Q: Which surface of the peroxide stress protein YaaA, from Pseudomonadota, does this 63-residue minibinder cover? These are the starting sequences.
Target, YaaA: MKKRIALVSCVKSKRQHAVAAAEMYTSPLFAGMRRYAERHTDAWYILSAEFGLLRPDTVISPYERTLNTMLKHERAIWAERVKQQLNDVLSAEASVVVLAGKRYRESLIPFLESKQLSVEVPMHGLSFGRQLRWLKEH
Starting binder: QIQLEDLSDDEFEELVEFMEEVEEESEGFSREEAREAFLRRWREIRNPRVKALAMAFFKDRFL

Predicted complex (target, then binder):
Amino acid sequence: MKKRIALVSCVKSKRQHAVAAAEMYTSPLFAGMRRYAERHTDAWYILSAEFGLLRPDTVISPYERTLNTMLKHERAIWAERVKQQLNDVLSAEASVVVLAGKRYRESLIPFLESKQLSVEVPMHGLSFGRQLRWLKEH
Amino acid sequence: QIQLEDLSDDEFEELVEFMEEVEEESEGFSREEAREAFLRRWREIRNPRVKALAMAFFKDRFL
């Protein structure tokens, strides 16, 4: 059986107290991506700048770290951590949907492809308005 | 918090048109120039629900 898995990047806007990771991020963009993942995939995970790969039900505290301000070396360390976490959760026959900005996905896509997994980035190349339309339509 | 699914079809189309126009105007702009163009057009939005959602996306993009 092939499992369809979504990877959803975190966003800047967050709640001010500890909650489940799925509830931490308050942007309407995140809400749209979460809705897609919950409706169309078998499981989903959050790509967190602070924690790496998060299960949606893991309770976390708010944080300020972002890949956008990390040094190249720091982003590489983050990416290796996430790759190891992905090895722990992805089956050899998984299909992966990536709903994440470029900085979050750029090193992960080659890794997933090297494992011979089916990978799609549905909103790749779309303007922001067209990303919103894609999320609404799906 | 206003979500995308809370918008009527007309409100959603207004939001998308706004985002596309800002992106088109801002092609080739510096980050500061793009931020200012966004805010200038954002001030003209009359529908409060569309205006609030556009601001949420502004914060994600520029702040």

A: It covers two target helices and the loops beside them. The middle is greasy: Pro28, Leu29, Phe128 and Leu132. Around it lies a basic rim of Arg35, Arg130, Arg133 and Lys136, and on one side are polar loops with Lys12, Ser13, Ser27 and Ser127. The binder meets this surface with its first and third helices and both chain ends. The structures and the binding effects discussed here are all computed, not measured, so whether any design really binds is unknown.

Q: Take glutamine in place of Glu5, glutamine in place of Glu20 and methionine in place of Phe57. In the binder, loop residue Glu5 pairs with target Arg35. Glu20, on helix 1, hydrogen-bonds to Ser127 and the backbone of Arg130. Phe57, on helix 3, rests on Pro28, Leu29, Phe128 and Leu132. Is this design predicted to be better than, worse than or the same as the starting one?

A: Far worse, by prediction, so the starting design remains the working design. The model can't place this variant reliably, so its new contacts can't be read. Losing two negative charges beside a basic rim may contribute, but the three changes can't be separated.

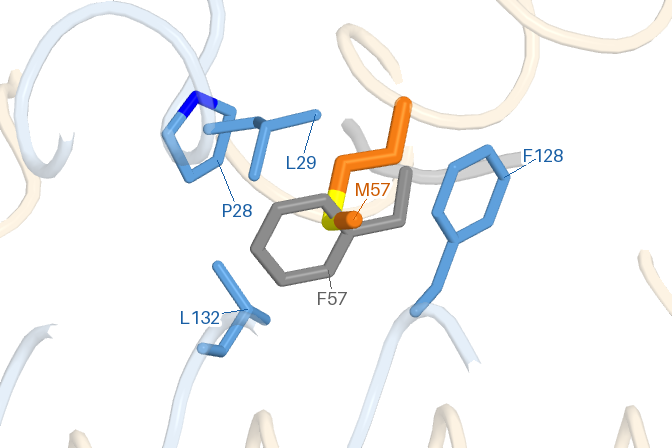
Methionine in place of the binder's Phe57, with the old side chain gray, the new one orange and target Pro28, Leu29, Phe128 and Leu132 blue. Only one of the repeated predictions is pictured each time, with dashes for its possible hydrogen bonds; the text follows the consensus of the predictions, so the two can differ.

Q: Next, tyrosine in place of Gln3, in the binder's leading loop, where the glutamine only grazes target Pro28 and Ala31. Does it bring about stronger predicted binding than the working design?

A: No, binding is predicted to weaken, and the change is dropped. Tyr3 does settle against target Ala31, so the contacts don't explain the loss.

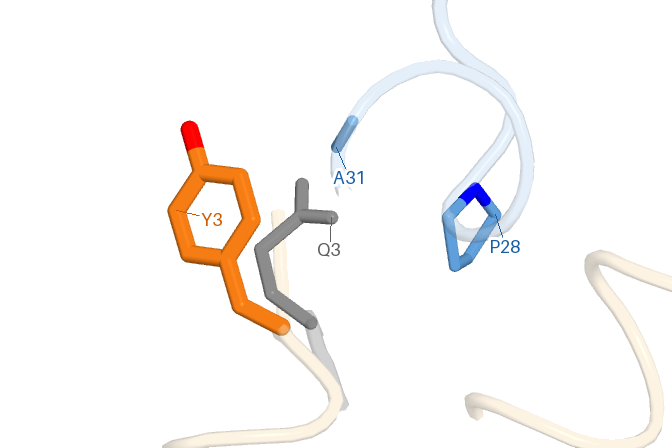
Tyrosine in place of the binder's Gln3, near target Pro28 and Ala31.

Q: Now histidine in place of Leu4, isoleucine in place of Ala56 and tyrosine in place of Phe57. Leu4 sits on target Leu132, Ala56 on Pro28, and Phe57 on the greasy patch described earlier. Is predicted binding lost?

A: Yes, it declines by a large margin, and none of the three is kept. His4 leaves Leu132 for Pro28, while Ile56 and Tyr57 hold the old contacts. Binder Glu20 even gains a salt bridge with target Arg130. A more polar side chain at position 4 may suit the greasy patch less, but the contacts alone don't account for so large a drop.

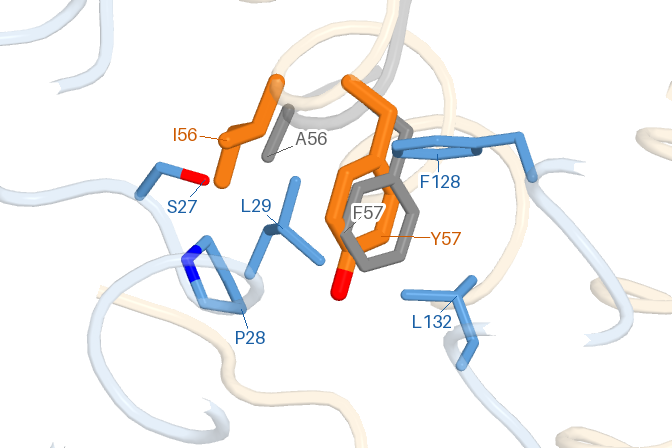
Tyrosine in place of Phe57 and isoleucine in place of Ala56 on the binder, near target Ser27, Pro28, Leu29, Phe128 and Leu132.

Q: Consider valine in place of Ile2, alanine in place of Asp9 and arginine in place of Glu23. Ile2 lightly touches target Pro28. On helix 1, Asp9 pairs with target Lys136, and Glu23 touches Ser127 and hydrogen-bonds to the backbone of Phe128. Better, worse or the same, by prediction?

A: Far worse, according to the model, and the working design is unchanged. Val2 and Ala9 make no lasting contact with the target, and Arg23 keeps only Ser127. The lost charge pairing with Lys136 is a likely factor, though the trio can't be untangled.

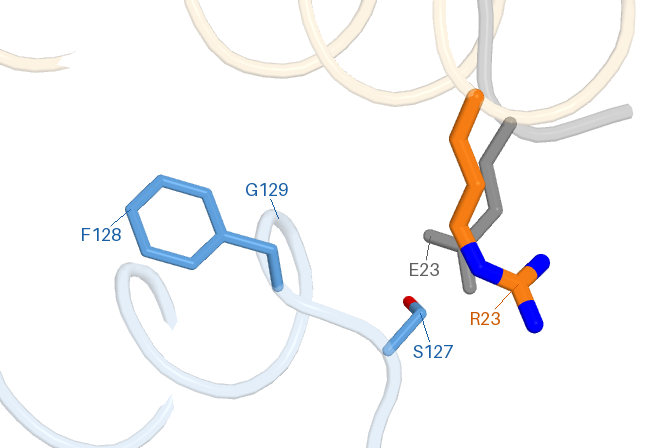
Arginine in place of the binder's Glu23, near target Ser127, Phe128 and Gly129.

Q: What about aspartate in place of Glu20, the helix 1 residue that hydrogen-bonds to target Ser127 and the backbone of Arg130? Does stronger predicted binding result?

A: Yes, stronger binding is predicted, and Asp20 joins the working design. It still hydrogen-bonds to Ser127 but now reaches the backbone of Gly129 instead of Arg130. The shorter acid probably fits this spot better while keeping its charge.

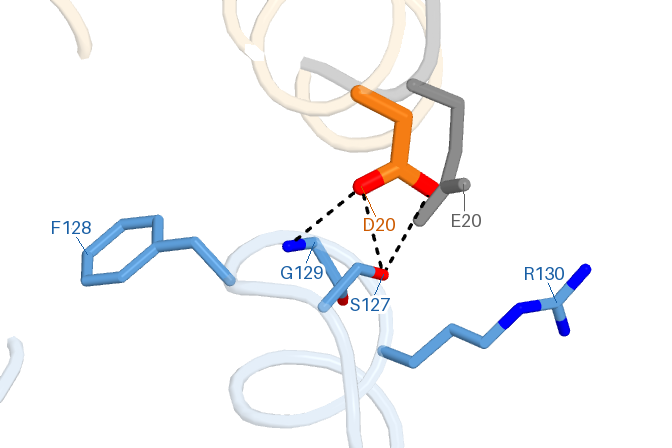
Aspartate in place of the binder's Glu20, near target Ser127, Phe128, Gly129 and Arg130.

Q: Then methionine in place of Asp60, on helix 3, where the aspartate hydrogen-bonds to target Ser13 and Ser27. Is predicted binding lost?

A: Yes, it falls sharply, and Asp60 stays. Met60 turns to target Leu29 and Phe128, and binder Gln1 lets go of Pro28. Methionine's side chain can't replace the hydrogen bonds to the two serines, which probably matters.

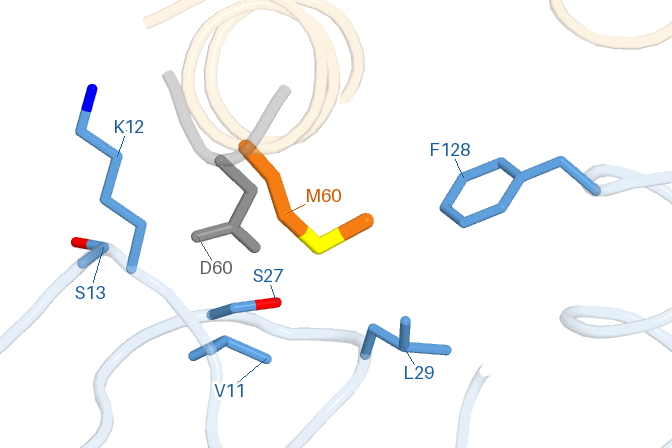
Methionine in place of the binder's Asp60, near target Val11, Lys12, Ser13, Ser27, Leu29 and Phe128.

Q: Try aspartate in place of Gln1, alanine in place of Glu23 and glutamate in place of Asp60. Gln1 lies on target Pro28, Glu23 still holds Ser127 and the Phe128 backbone, and Asp60 holds Ser13 and Ser27. How is this design predicted to compare?

A: Worse, so none of the changes is carried forward. Glu60 touches Val11 and Lys12 and hydrogen-bonds to Ser13 and to the backbones of Lys12 and Ser13. But Asp1 and Ala23 find no steady partner, and binder Leu15 loses Leu132. Those losses may outweigh the new contacts at position 60, whose own effect is hidden here.

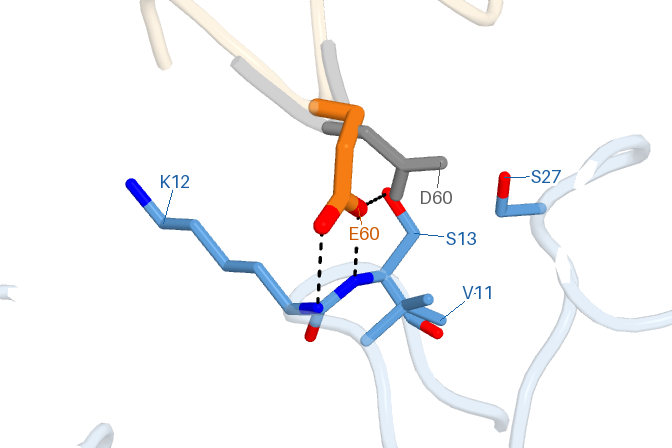
Glutamate in place of the binder's Asp60, near target Val11, Lys12, Ser13 and Ser27.

Q: Next come glutamate in place of Ile2, serine in place of Val16 and asparagine in place of Phe57. Ile2 grazes target Pro28, Val16 on helix 1 sits on Gly129, and Phe57 covers the greasy patch. Is binding predicted to be stronger than the working design's?

A: No, it is predicted to be much weaker, and all three are dropped. The complex isn't modelled with enough confidence to read contacts. Three greasy side chains become polar at once, a poor match for a greasy surface, but no one of them can be singled out.

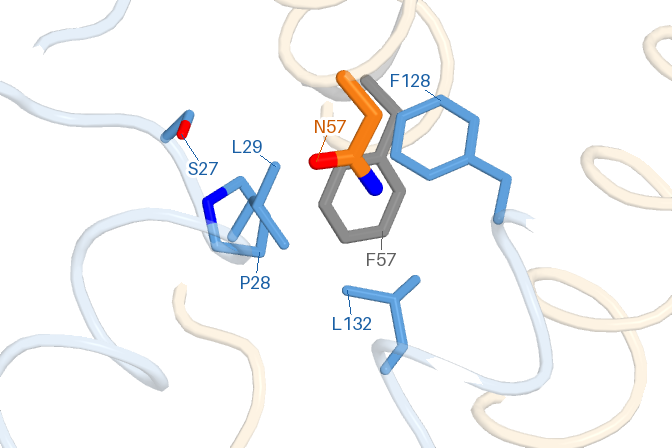
Asparagine in place of the binder's Phe57, near target Ser27, Pro28, Leu29, Phe128 and Leu132.

Q: Now glutamate in place of Leu63, the binder's last residue, whose backbone hydrogen-bonds to target Lys12. Is predicted binding lost?

A: No, it is roughly preserved, with no gain to justify keeping the change. The backbone of Glu63 makes the same bond. Asp60 adds one to the backbone of Lys12, while Gln1 leaves Pro28. Since the backbone does the work, the side chain probably matters little.

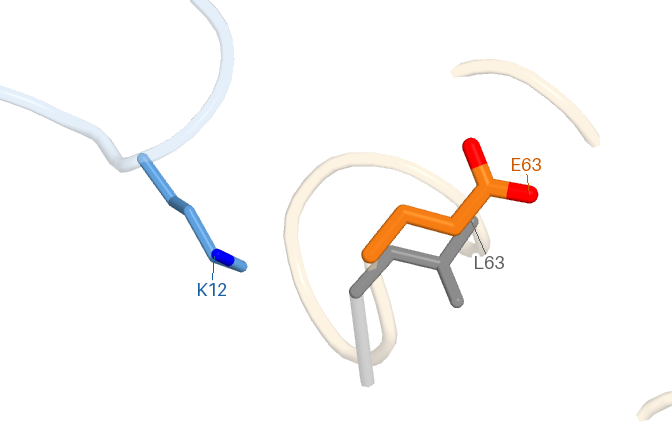
Glutamate in place of the binder's Leu63, near target Lys12.

Q: Consider arginine in place of Leu15, asparagine in place of Asp20 and glutamate in place of Phe62. Leu15 rests on target Leu132, Asp20 bonds to Ser127 and the Gly129 backbone, and Phe62 on helix 3 slightly touches Lys12. Better, worse or the same?

A: Far worse, the model predicts, and the working design stands. No dependable pose emerges. A charged arginine replacing a leucine that faces Leu132 is one plausible problem, and the missing charge at position 20 is another.

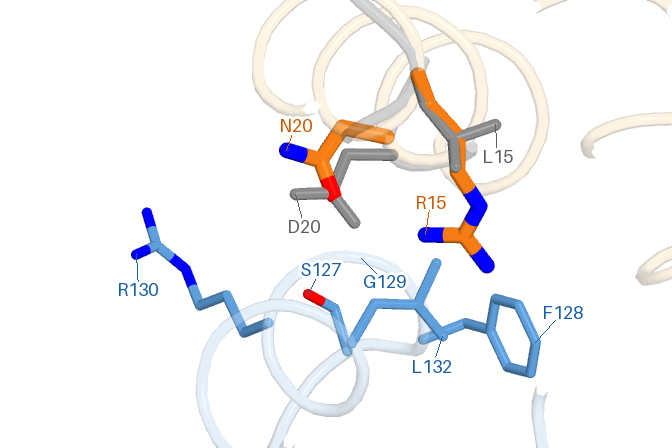
Asparagine in place of Asp20 and arginine in place of Leu15, laid onto the earlier design's pose, near target Ser127, Phe128, Gly129, Arg130 and Leu132.

Q: And valine in place of Asp20 alone, with the same hydrogen bonds at stake? Does it give stronger predicted binding?

A: No, predicted binding weakens greatly, and Asp20 stays. The pose is again too uncertain to show contacts. With nothing else altered, the loss belongs to this position, probably because valine's side chain can neither hydrogen-bond nor carry a charge.

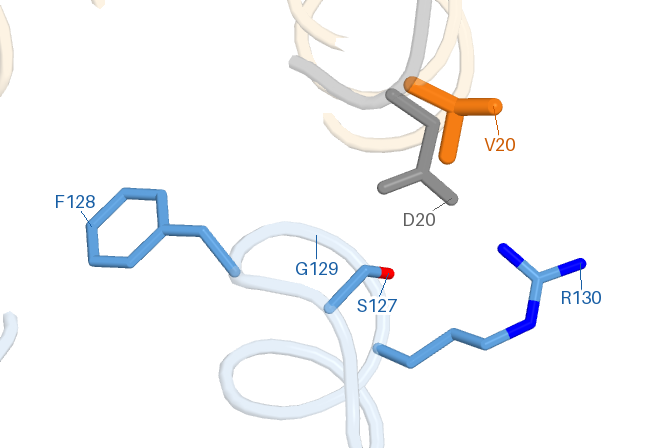
Valine in place of the binder's Asp20, near target Ser127, Phe128, Gly129 and Arg130.

Q: Back at the chain's end, take phenylalanine in place of Leu63, whose backbone bonds to target Lys12. Is predicted binding lost?

A: No, it comes out about even, and Leu63 is retained. The backbone bond survives. Binder Leu4 gains Pro28 and Met19 gains Gly129 and Leu132, while Gln1 loses Pro28, Leu15 loses Leu132 and Asp60 loses Ser27. These shifts may roughly cancel.

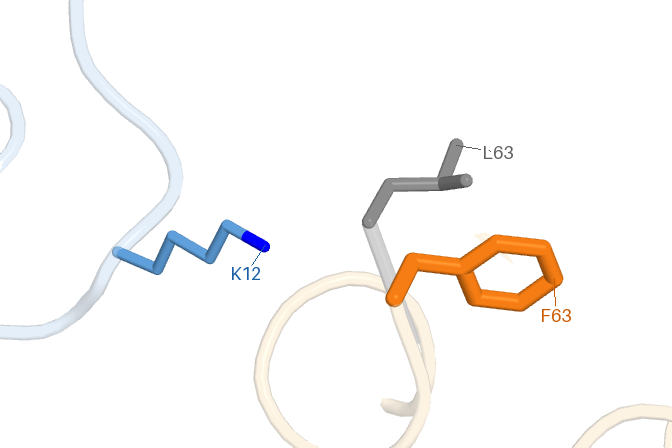
Phenylalanine in place of the binder's Leu63, near target Lys12.

Q: Now three on helix 1: alanine in place of Glu13, phenylalanine in place of Leu15 and lysine in place of Glu23. Glu13 pairs with target Arg133, Leu15 lies on Leu132, and Glu23 holds Ser127 and the Phe128 backbone. How does the prediction rank it?

A: Far worse than the working design, which carries on unchanged. The model offers no pose firm enough to interpret. Removing two acids near a basic surface may hurt, but the shares are unknown.

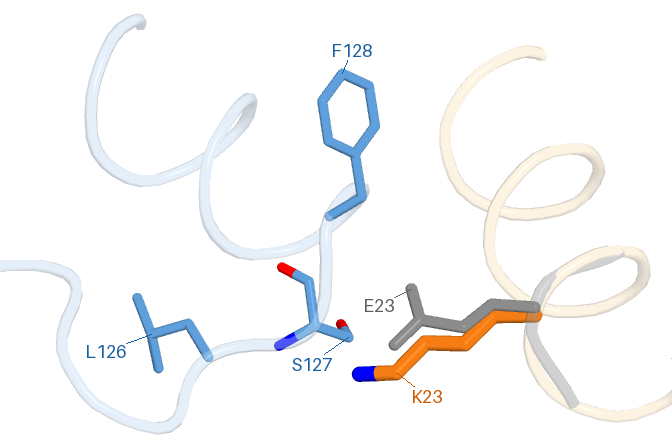
Lysine in place of the binder's Glu23, laid onto the earlier design's pose, near target Leu126, Ser127 and Phe128.

Q: What of serine in place of Leu53, the helix 3 residue resting on target Pro28? Does it strengthen predicted binding?

A: No, binding is predicted to be far weaker, and Leu53 stays. Ser53 has no steady contact, and Gln1 also leaves Pro28, though Asp60 gains the backbone of Lys12. Serine is probably too small and polar to cover the proline.

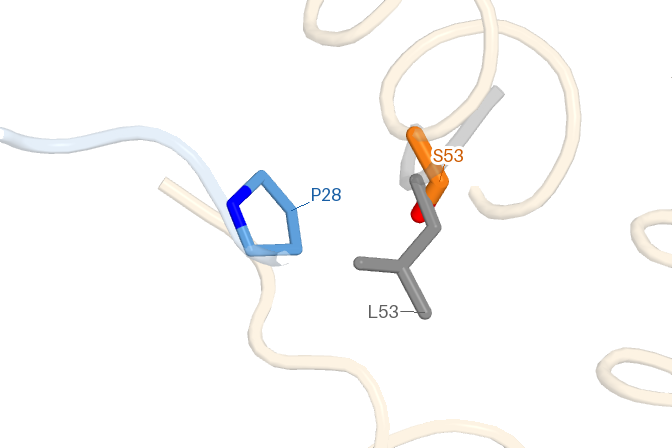
Serine in place of the binder's Leu53, near target Pro28.

Q: Then alanine in place of Glu23 on its own, where the glutamate touches target Ser127 and hydrogen-bonds to the Phe128 backbone. Is predicted binding lost?

A: Yes, it declines, and Glu23 is kept. Ala23 reaches nothing steadily, and Gln1 drops Pro28. Alanine's side chain can't hydrogen-bond, which likely explains part of the loss.

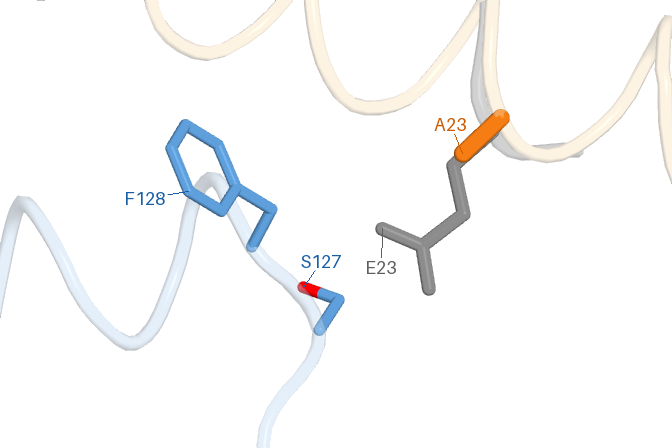
Alanine in place of the binder's Glu23, near target Ser127 and Phe128.

Q: Next, tryptophan in place of Glu5. In the working design this glutamate only skims target Arg35, without the earlier salt bridge. Better, worse or the same?

A: Far better, by prediction, and Trp5 enters the working design. It lies against Ala31, Gly32 and Arg35, though Gln1 loses Pro28. A large aromatic side chain probably covers this stretch of helix better than a glutamate in light contact.

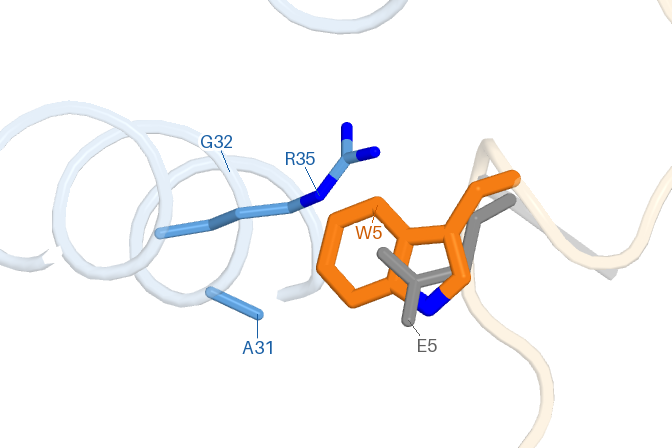
Tryptophan in place of the binder's Glu5, near target Ala31, Gly32 and Arg35.

Q: Now methionine in place of Phe12, glutamine in place of Glu13 and glutamate in place of Asp60. Phe12 touches target Leu132, Arg133 and Lys136, Glu13 pairs with Arg133, and Asp60 bonds to Ser13 and Ser27. Does stronger predicted binding result?

A: Yes, the model expects stronger binding, and all three are carried forward. Met12 keeps every contact of Phe12, Gln13 hydrogen-bonds to Arg133, and Glu60 bonds to Ser27 and the Lys12 backbone. Leu4 gains Leu135, Val16 gains Arg133, and Leu7's backbone bonds to Lys136. In exchange, Trp5 loses Gly32, and Asp20 and Glu23 lose their bonds to the backbones of Gly129 and Phe128. The longer acid at 60 may help by reaching Lys12, but credit can't be divided.

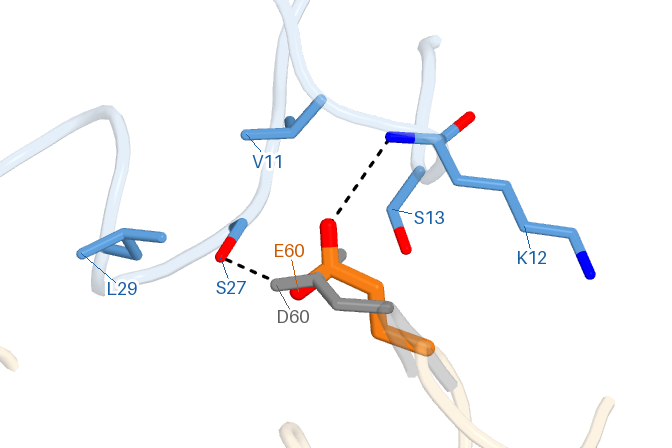
Glutamate in place of the binder's Asp60, near target Val11, Lys12, Ser13, Ser27 and Leu29.

Q: Take phenylalanine in place of Leu53, valine in place of Phe57 and aspartate in place of Glu60. Leu53 sits on target Pro28, Phe57 on Pro28, Phe128 and Leu132, and Glu60 on Ser27 and the Lys12 backbone. Is predicted binding lost?

A: Yes, a decline is predicted, and the working design keeps its residues. Phe53 holds Pro28, but Val57 retains only Phe128. Asp60 returns to Ser13 and Ser27. Gln1 loses a bond to the Thr26 backbone, and Leu15 loses Leu132. Valine may be too small to fill phenylalanine's place, though the changes came together.

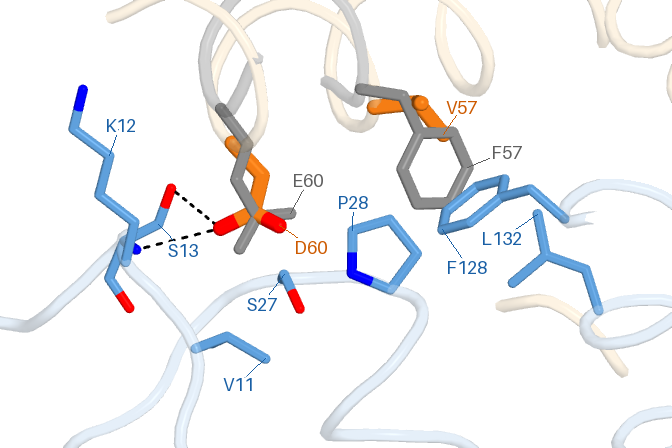
Aspartate in place of Glu60 and valine in place of Phe57 on the binder, near target Val11, Lys12, Ser13, Ser27, Pro28, Phe128 and Leu132.

Q: And methionine in place of Arg61, on helix 3, where the arginine slightly touches target Phe128? How does it compare?

A: About the same, by prediction, so Arg61 stays. Met61 rests on Phe128, and Glu60 gains Val11, Lys12 and Ser13 but gives up Ser27. The gains and the loss may offset each other.

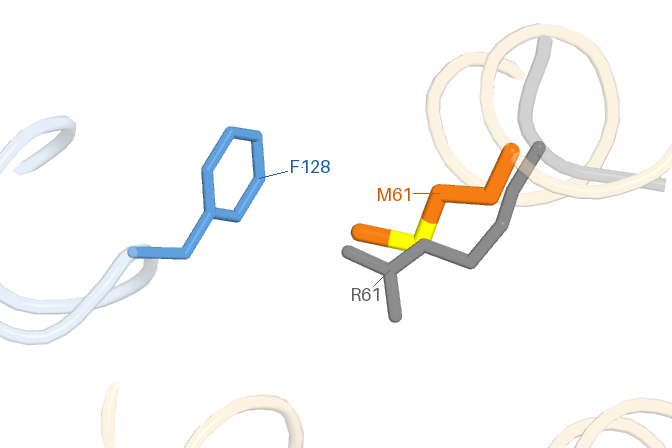
Methionine in place of the binder's Arg61, near target Phe128.

Q: Which design is best overall?

A: The one with Trp5, Met12, Gln13, Asp20 and Glu60, predicted to bind far better than the start.
Final binder: QIQLWDLSDDEMQELVEFMDEVEEESEGFSREEAREAFLRRWREIRNPRVKALAMAFFKERFL

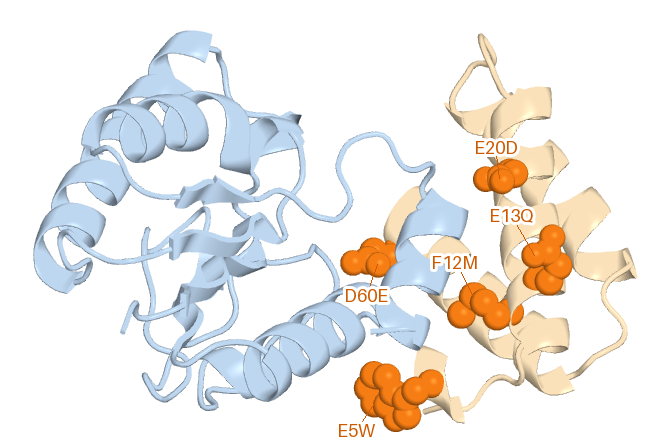
The whole final complex, with the target pale blue, the binder pale orange and the side chains that differ from the start as orange spheres.

Q: So what does this target want from a binder?

A: The predictions favor a greasy core flanked by well-placed polar groups. Leu53 should stay greasy to cover target Pro28, since serine there costs a great deal. Phe57 is best left alone: every design that replaces it is predicted to be worse, though always alongside other changes. Position 5 favors a broad aromatic against Ala31 and Arg35. Position 20 favors a short acid near Ser127, and valine is to be avoided. Position 60 needs a side chain that can hydrogen-bond to the polar loops. Methionine fails there, and glutamate appears in the best design, though its own share is unproven. At position 23, glutamate is favored over alanine, although its bond to the Phe128 backbone is absent from the final model. Asp9, facing Lys136, looks worth keeping, but was only tested in company. Position 63 tolerates varied side chains because its backbone makes the contact. Above all, avoid stripping away greasy cover or hydrogen-bonding groups, and don't assume that an added contact means better binding.